Student: The target is the bacterial 16S rRNA processing protein RimM: MSELEKDEFYNKDLIGCSVFSEESKCFGKIVRILETKSGALLEVYNNNTTYLIPLNKSFVMAININDKALVIKNLEKIASL

The starting antibody Fv, numbered sequentially along each chain, is: VH: EVQLVESGGGLVQPGKSLKLSCEASGFTLSKYTMHWVRQAPGRGLESVAYIYSDGSITKYADAVKGRFTVSRDNAKNLLFLQMNILKSEDTAMYYCAREEHGLDYWGQGTMVTVSS VL: DIQMTQSPSSLPASLGDRVTINCQASQDVFDLLNWYQQKPGKAPKLLIYYADNLADGVPSRFSGSGSGRDSSFTISSLESEDIGSYYCQQMYGSPPTFGPGTKLEIK

A model of the two together, with the target as the first chain:
């Protein structure tokens, strides 16, 4: 399998994945992907609110498609509205 | 031709309720997140609510949270805004709008006036 | 909520002028910044989405730039049909929020 082919499918395949902190606390599920020229943003839904997390190395530490899980960092820089 | 037509506005007393409708045509409503945006006379634009394409997620501005409910009937190409406990501050032109990146199509609006 | 400001609030300009309107957000909104035109008595019209993309059917004299907290909107050569109010809008935070608007007038 090519990593580039997986990356092209990852954006669509990320919908429904759960988002965790490094401490394994769940922050919700990805419900939408917004594509911009500077990269994709992941829209995460949790408890009647949504967050947008940039899909890049500054925020996303790990992606496990088979487990439908992402690990994120820098939570203090993410708008909580 | 993409068209959005709002209806249901009017003059109401404070504390009363009003239900707005938005009829969509020329596109598949069920594929789009939809928004309600309002504009008080002589004032700027203010987001009110939005609802995901399948109705699974709704979001409200703080000023209307708990009083307004957005909903949709995709089979009938309709979007709704139930407005309860209306206040004078809710007086505005109410627009429905489609989201595709930005808000790319808007209706012409329906006027809601809340006055004694 | 993410607060938006615009400058100037009112902009008198002459036909053919290059016009620039600035928009500031209270926090980083990345590229999720749109521009709308509203002519008197009409619904708003999307001009620019995601900072610098021209919406379908919008003349090439309109452009957007910037990212993060600071964005700008430019009309390269003002035409009489461009009179109206211009609003920026962020869609990064929820709810989306608009700037207070800039009224563009021919002097």
């Amino acid at each position: 399998m090519s990593e580039l082919e997986k990356d092209e499918f990852y954006n669509k395949d990320l919908i429904g994945c759960s988002v965790f902190s490094e401490e394994s606390k769940c922050f919700g599920k990805i419900v939408r992907i917004l594509e911009t020229k500077s990269g994709a943003l992941l829209e995460v839904y949790n408890n009647n609110t949504t967050y947008l997390i940039p899909l890049n190395k500054s925020f996303v530490m790990a992606i496990n498609i088979n487990d439908k899980a992402l690990v994120i960092k820098n939570l203090e820089k993410i708008a909580s509205l | 031709e993409v068209q959005l037509v709002e209806s249901g506005g009017g003059l109401v007393q404070p504390g009363k309720s009003l239900k707005l409708s938005c009829e969509a045509s020329g596109f598949t409503l069920s594929k789009y997140t939809m928004h309600w945006v309002r504009q008080a006379p002589g004032r700027g634009l203010e987001s009110v609510a939005y609802i995901y394409s399948d109705g699974s997620i709704t979001k409200y501005a703080d000023a209307v949270k708990g009083r307004f409910t957005v909903s949709r009937d995709n089979a009938k190409n309709l979007l709704f805004l139930q407005m309860n406990i209306l206040k004078s501050e809710d007086t505005a032109m109410y627009y429905c709008a489609r989201e595709e990146h930005g808000l790319d199509y808007w209706g012409q609006g329906t006027m809601v006036t809340v006055s004694s | 909520d993410i607060q938006m400001t615009q400058s100037p609030s009112s902009l008198p300009a002459s036909l053919g002028d290059r016009v620039t309107i600035n928009c500031q957000a209270s926090q980083d909104v990345f590229d999720l910044l749109n521009w709308y035109q509203q002519k008197p008595g009409k619904a708003p019209k999307l001009l620019i989405y995601y900072a610098d993309n021209l919406a379908d059917g919008v003349p090439s004299r309109f452009s957007g730039s910037g990212s993060g907290r600071d964005s700008s909107f430019t009309i390269s050569s003002l035409e009489s049909e461009d009179i109206g109010s211009y609003y920026c809008q962020q869609m990064y935070g929820s709810p989306p929020t608009f700037g207070p608007g800039t009224k563009l007038e021919i002097k």

All structures and binding effects here are predicted, not measured.

How does the first round go, with heavy I57V and light Y50S, G93I and S94R?

Tutor: Computed binding goes down sharply, and no reliable pose emerges. Heavy Ile57 originally rests against target Val31, Tyr45 and Thr50, and light Tyr50 against target Thr36. Both shrink while two CDR-L3 residues grow, so the cause is unclear.

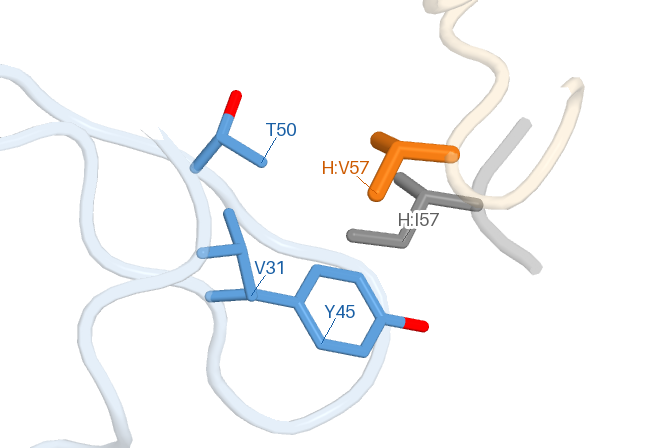
Heavy I57V beside target Val31, Tyr45 and Thr50, with the old side chain gray, the new orange and target residues blue. In every panel, a dashed line is a polar contact in that particular model; a bond that most other predictions lack is treated as absent in the text.

Student: What about heavy T33I and S56M with light D31E?

Tutor: This is superior by the score and becomes the incumbent. Light Glu31 keeps aspartate's hydrogen bonds to target Ser38 and adds one to Thr36, plausibly through longer reach. Heavy Tyr52 gains a hydrogen bond to target Thr50. Heavy Ile33 gives up threonine's bond to target Arg32, and heavy Met56 makes no lasting contact. The mutations share the credit.

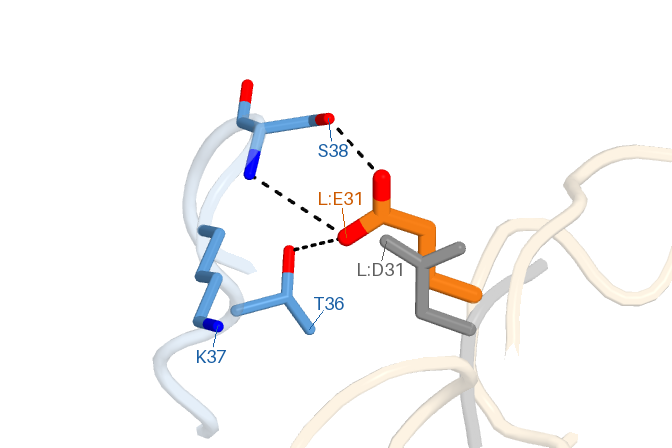
Light D31E with target Thr36, Lys37 and Ser38.

Student: Next, heavy I33T, I57A and T58Q with light E31D?

Tutor: They are predicted to diminish binding greatly, leaving no dependable pose. Two are reversions, while alanine removes most of heavy Ile57, which lies against target Tyr45, Asn48 and Thr49. That lost packing may contribute.

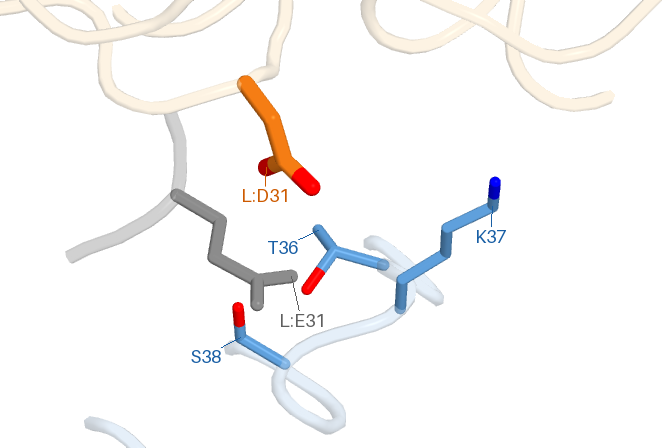
Light E31D near target Thr36, Lys37 and Ser38.

Student: And heavy Y52N and I57D with light L32N?

Tutor: Computed binding drops steeply, and the pose is uncertain. In the incumbent, heavy Tyr52 hydrogen-bonds to target Glu43 and Thr50, and light Leu32 nestles against target Leu34 and Leu41. Small polar residues probably cannot replace their packing surface or that of heavy Ile57.

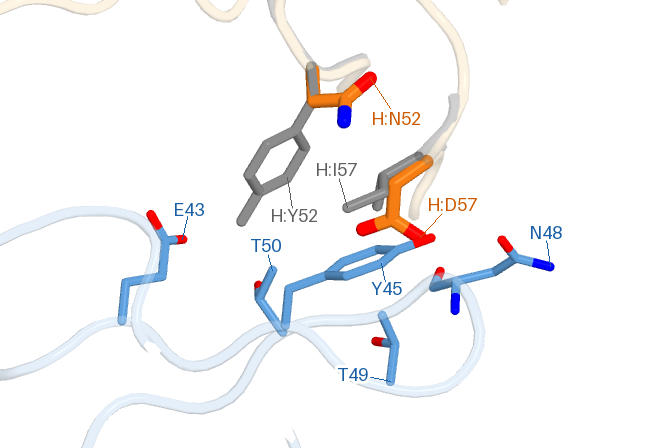
Heavy I57D and Y52N, overlaid on the earlier pose, with target Glu43, Tyr45, Asn48, Thr49 and Thr50.

Student: What do heavy I33L and light N53M and G93P do?

Tutor: The variant is inferior by the score. Heavy Leu33 only grazes target Arg32, as isoleucine does, and the light mutations lose faint contacts with target Lys37 and Ala79. The pose moves and heavy Tyr52 leaves target Thr50, which may matter more.

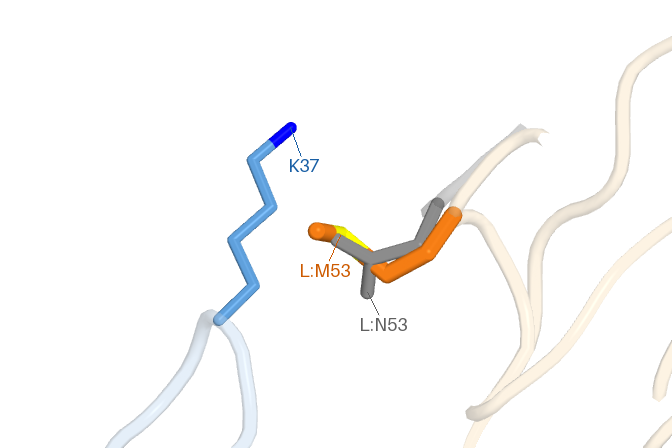
Light N53M near target Lys37.

Student: How about heavy Y52K and I57Q with light F30H and L32V?

Tutor: Computed binding goes far down, with no trustworthy pose. All four original side chains pack against the target, including light Phe30 on target Pro54 and Phe59. Making them smaller or more polar together likely removes too much nonpolar contact.

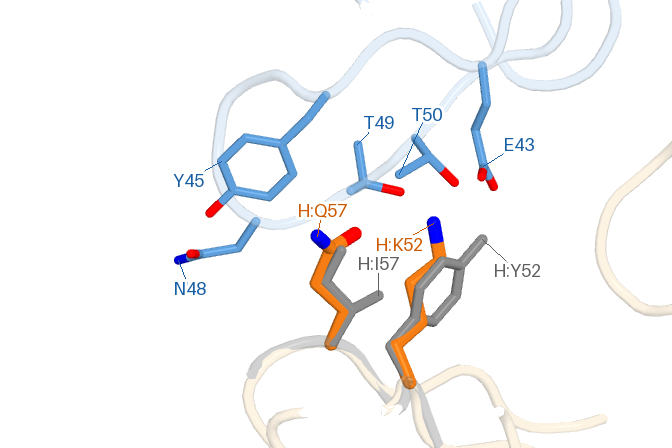
Heavy Y52K and I57Q, overlaid on the earlier pose, with target Glu43, Tyr45, Asn48, Thr49 and Thr50.

Student: And light F30P alone?

Tutor: It is predicted to diminish binding. The phenylalanine covers target Pro54 and Phe59, whereas proline holds no steady contact. It presumably lacks the reach, and may also constrain CDR-L1.

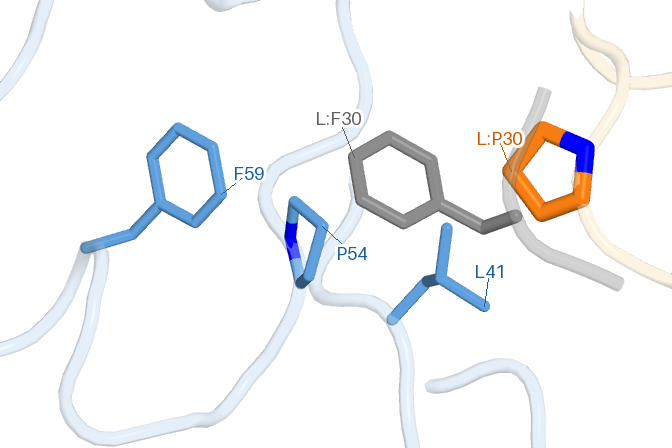
Light F30P with target Leu41, Pro54 and Phe59.

Student: What happens with light Y92Q?

Tutor: It is far inferior by the score, with no convincing pose. Light Tyr92 lies against target Leu41, Leu52 and Ala79 and hydrogen-bonds to the backbone of the last two. Glutamine apparently supplies neither those interactions nor an alternative.

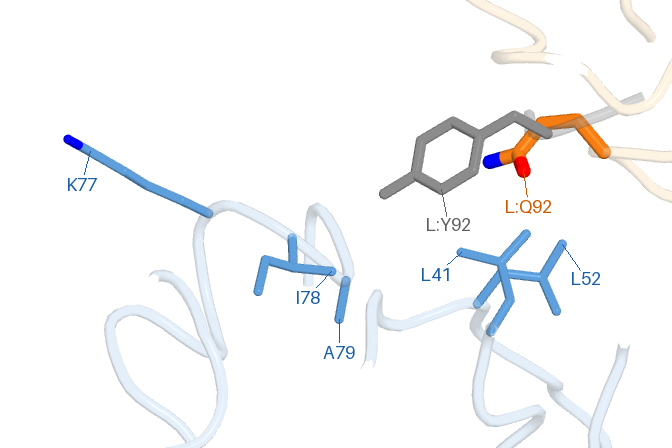
Light Y92Q with target Leu41, Leu52, Lys77, Ile78 and Ala79.

Student: And heavy I33W?

Tutor: Computed binding goes down. Where isoleucine brushes target Arg32, tryptophan packs against both Arg32 and Glu43. However, heavy Tyr52 loses its packing on target Glu43, suggesting that the big ring crowds a useful neighbor.

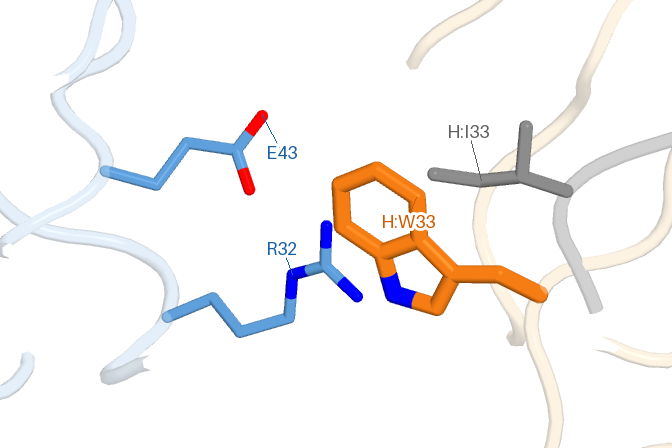
Heavy I33W beside target Arg32 and Glu43.

Student: Next, light D52N, N53A, Y92W and S94T?

Tutor: The set is inferior by the score. Light Asn52 still touches target Lys37 but, being neutral, loses the salt bridge. Light Trp92 packs against target Leu41, Leu52 and Pro54 without tyrosine's backbone hydrogen bonds. Either loss could contribute.

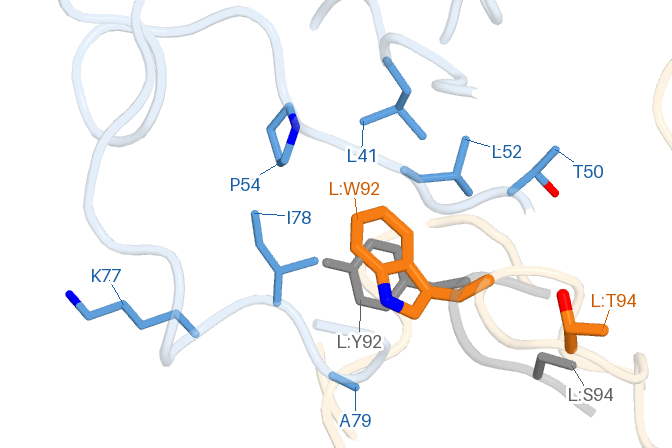
Light Y92W and S94T with target Leu41, Thr50, Leu52, Pro54, Lys77, Ile78 and Ala79.

Student: What about light Y92K?

Tutor: It is predicted to boost binding and joins the incumbent. Lysine retains packing on target Leu52 and trades tyrosine's hydrogen bonds for one to the backbone of Leu81, the target's last residue. Its long stem and charged tip may offer what glutamine cannot. Heavy Ile33 also settles against target Arg32, heavy Ile57 against target Val31, and light Phe30 against target Leu41.

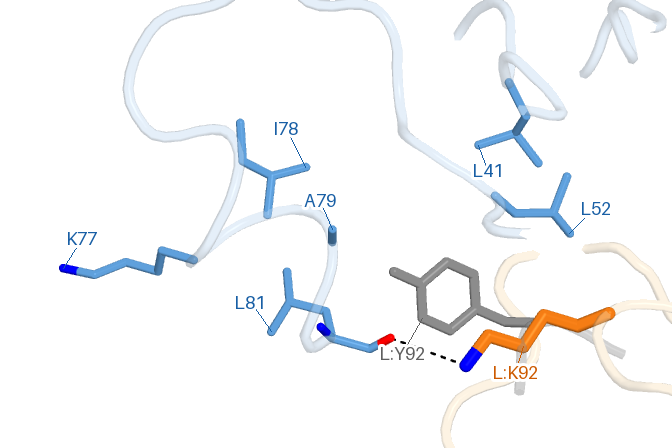
Light Y92K with target Leu41, Leu52, Lys77, Ile78, Ala79 and Leu81.

Student: And heavy S53Q, M56D and I57V?

Tutor: Computed binding is essentially unchanged, so the incumbent stays. Heavy Val57 keeps target Tyr45 but releases Val31, which heavy Tyr52 picks up. Heavy Gln53 only skims target Ile15 and Val31. Gains and losses seem to cancel.

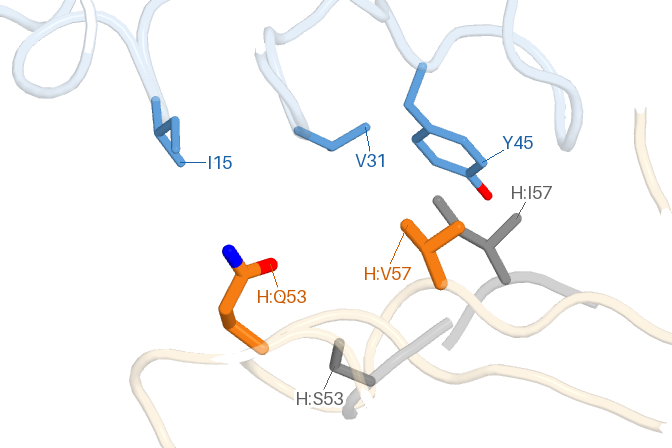
Heavy I57V and S53Q near target Ile15, Val31 and Tyr45.

Student: How do heavy I33T and Y52F with light E31D and A55K fare?

Tutor: They are predicted to diminish binding substantially. Without a hydroxyl, heavy Phe52 loses the hydrogen bond to target Glu43 and lies against Val31 and Arg32 instead. Heavy Thr33 scarcely reaches target Arg32, and light Asp31 bonds to target Ser38 but not Thr36. These losses may add up.

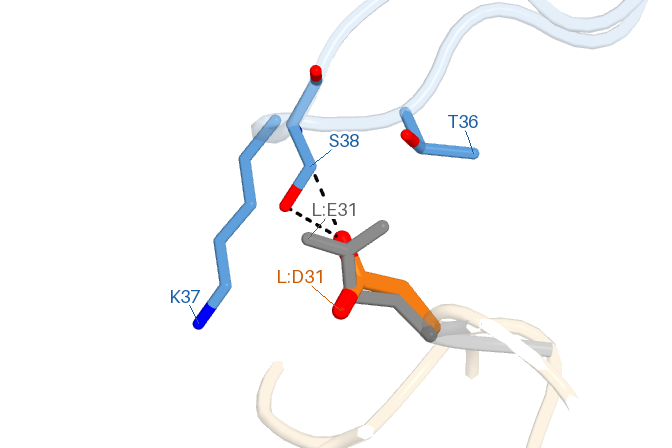
Light E31D with target Thr36, Lys37 and Ser38.

Student: And heavy I57V by itself?

Tutor: Computed binding goes down. One carbon shorter, valine holds target Tyr45 but not Val31. Heavy Tyr52 again moves onto target Val31, apparently not enough to compensate without other mutations.

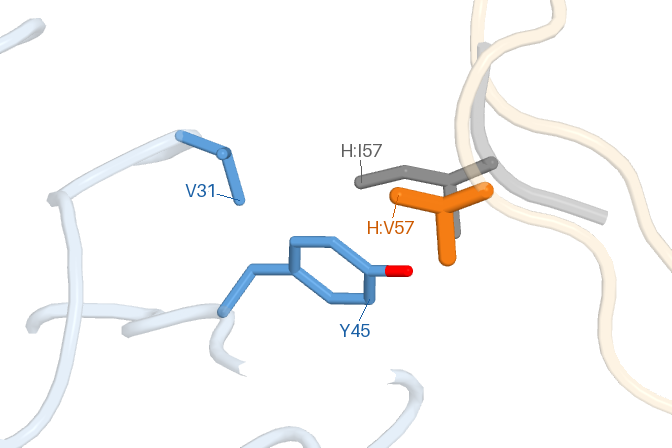
Heavy I57V beside target Val31 and Tyr45.

Student: What does light L32Q do?

Tutor: It is markedly inferior by the score, and no clear pose remains. Glutamine offers a polar amide where leucine meets target Leu34 and Leu41, suggesting that this patch needs a hydrophobic partner.

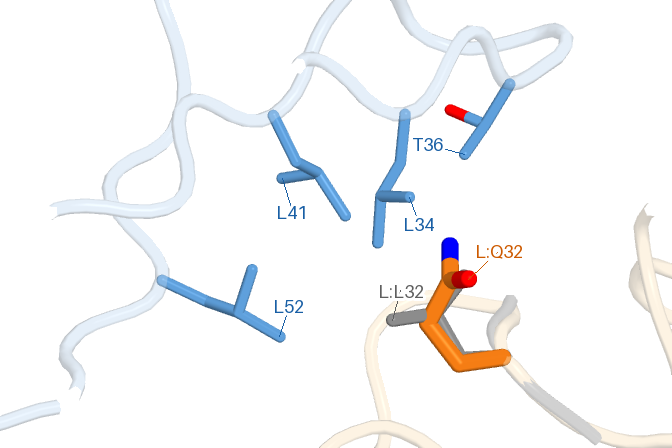
Light L32Q, overlaid on the earlier pose, with target Leu34, Thr36, Leu41 and Leu52.

Student: And heavy G55P, M56D and I57V with light M91L?

Tutor: Computed binding goes up, making this the incumbent. The new side chains add little directly: heavy Val57 keeps only target Tyr45, heavy Asp56 grazes it, and light Leu91 brushes target Arg32 and Leu34. The light chain even loses some packing. But heavy Asp54 gains a salt bridge to target Lys29, and heavy Tyr52 spreads onto target Val31 and Arg32. Heavy Pro55 might brace CDR-H2 for this, though its effect is not isolated.

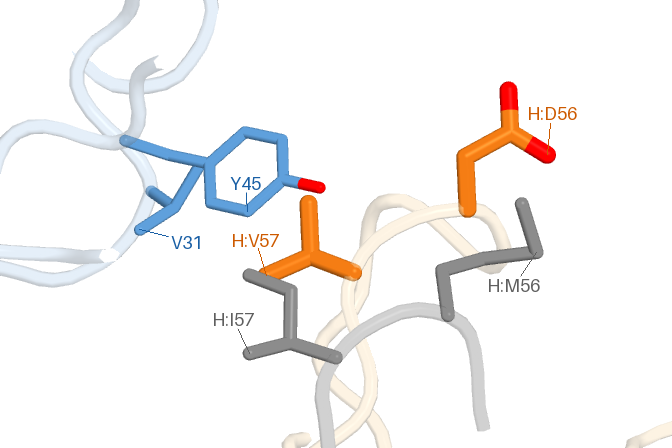
Heavy I57V and M56D near target Val31 and Tyr45.

Student: Which design is best overall?

Tutor: That last one, far superior to the start by the score, with a moderately confident interface. It carries heavy T33I, G55P, S56D and I57V, and light D31E, M91L and Y92K: VH: EVQLVESGGGLVQPGKSLKLSCEASGFTLSKYIMHWVRQAPGRGLESVAYIYSDPDVTKYADAVKGRFTVSRDNAKNLLFLQMNILKSEDTAMYYCAREEHGLDYWGQGTMVTVSS VL: DIQMTQSPSSLPASLGDRVTINCQASQDVFELLNWYQQKPGKAPKLLIYYADNLADGVPSRFSGSGSGRDSSFTISSLESEDIGSYYCQQLKGSPPTFGPGTKLEIK

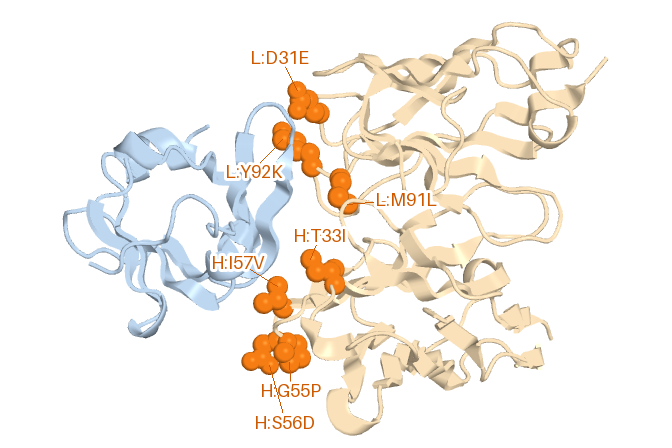
The final complex, target pale blue and binder pale orange, with side chains that differ from the start as orange spheres.

Student: So what does RimM want from a binder?

Tutor: The predictions favor acidic partners for its basic residues: heavy Asp54 for target Lys29, heavy Glu99 for target Arg32, and light Asp52 for target Lys37. They also favor hydrogen bonds from heavy Tyr52 to target Glu43, and from light Glu31 to target Thr36 and Ser38.

Nonpolar packing comes from light Leu32 and Phe30 on target Leu34 and Leu41, heavy Ile33 on target Arg32, and heavy residue 57 on target Tyr45. Isoleucine beats valine there unless other mutations compensate. At light 92, lysine is preferred, although its contacts do not persist in the final model.

The predictions argue against glutamine at light 32 or 92, proline at light 30, tryptophan at heavy 33, and stripping several packing side chains at once.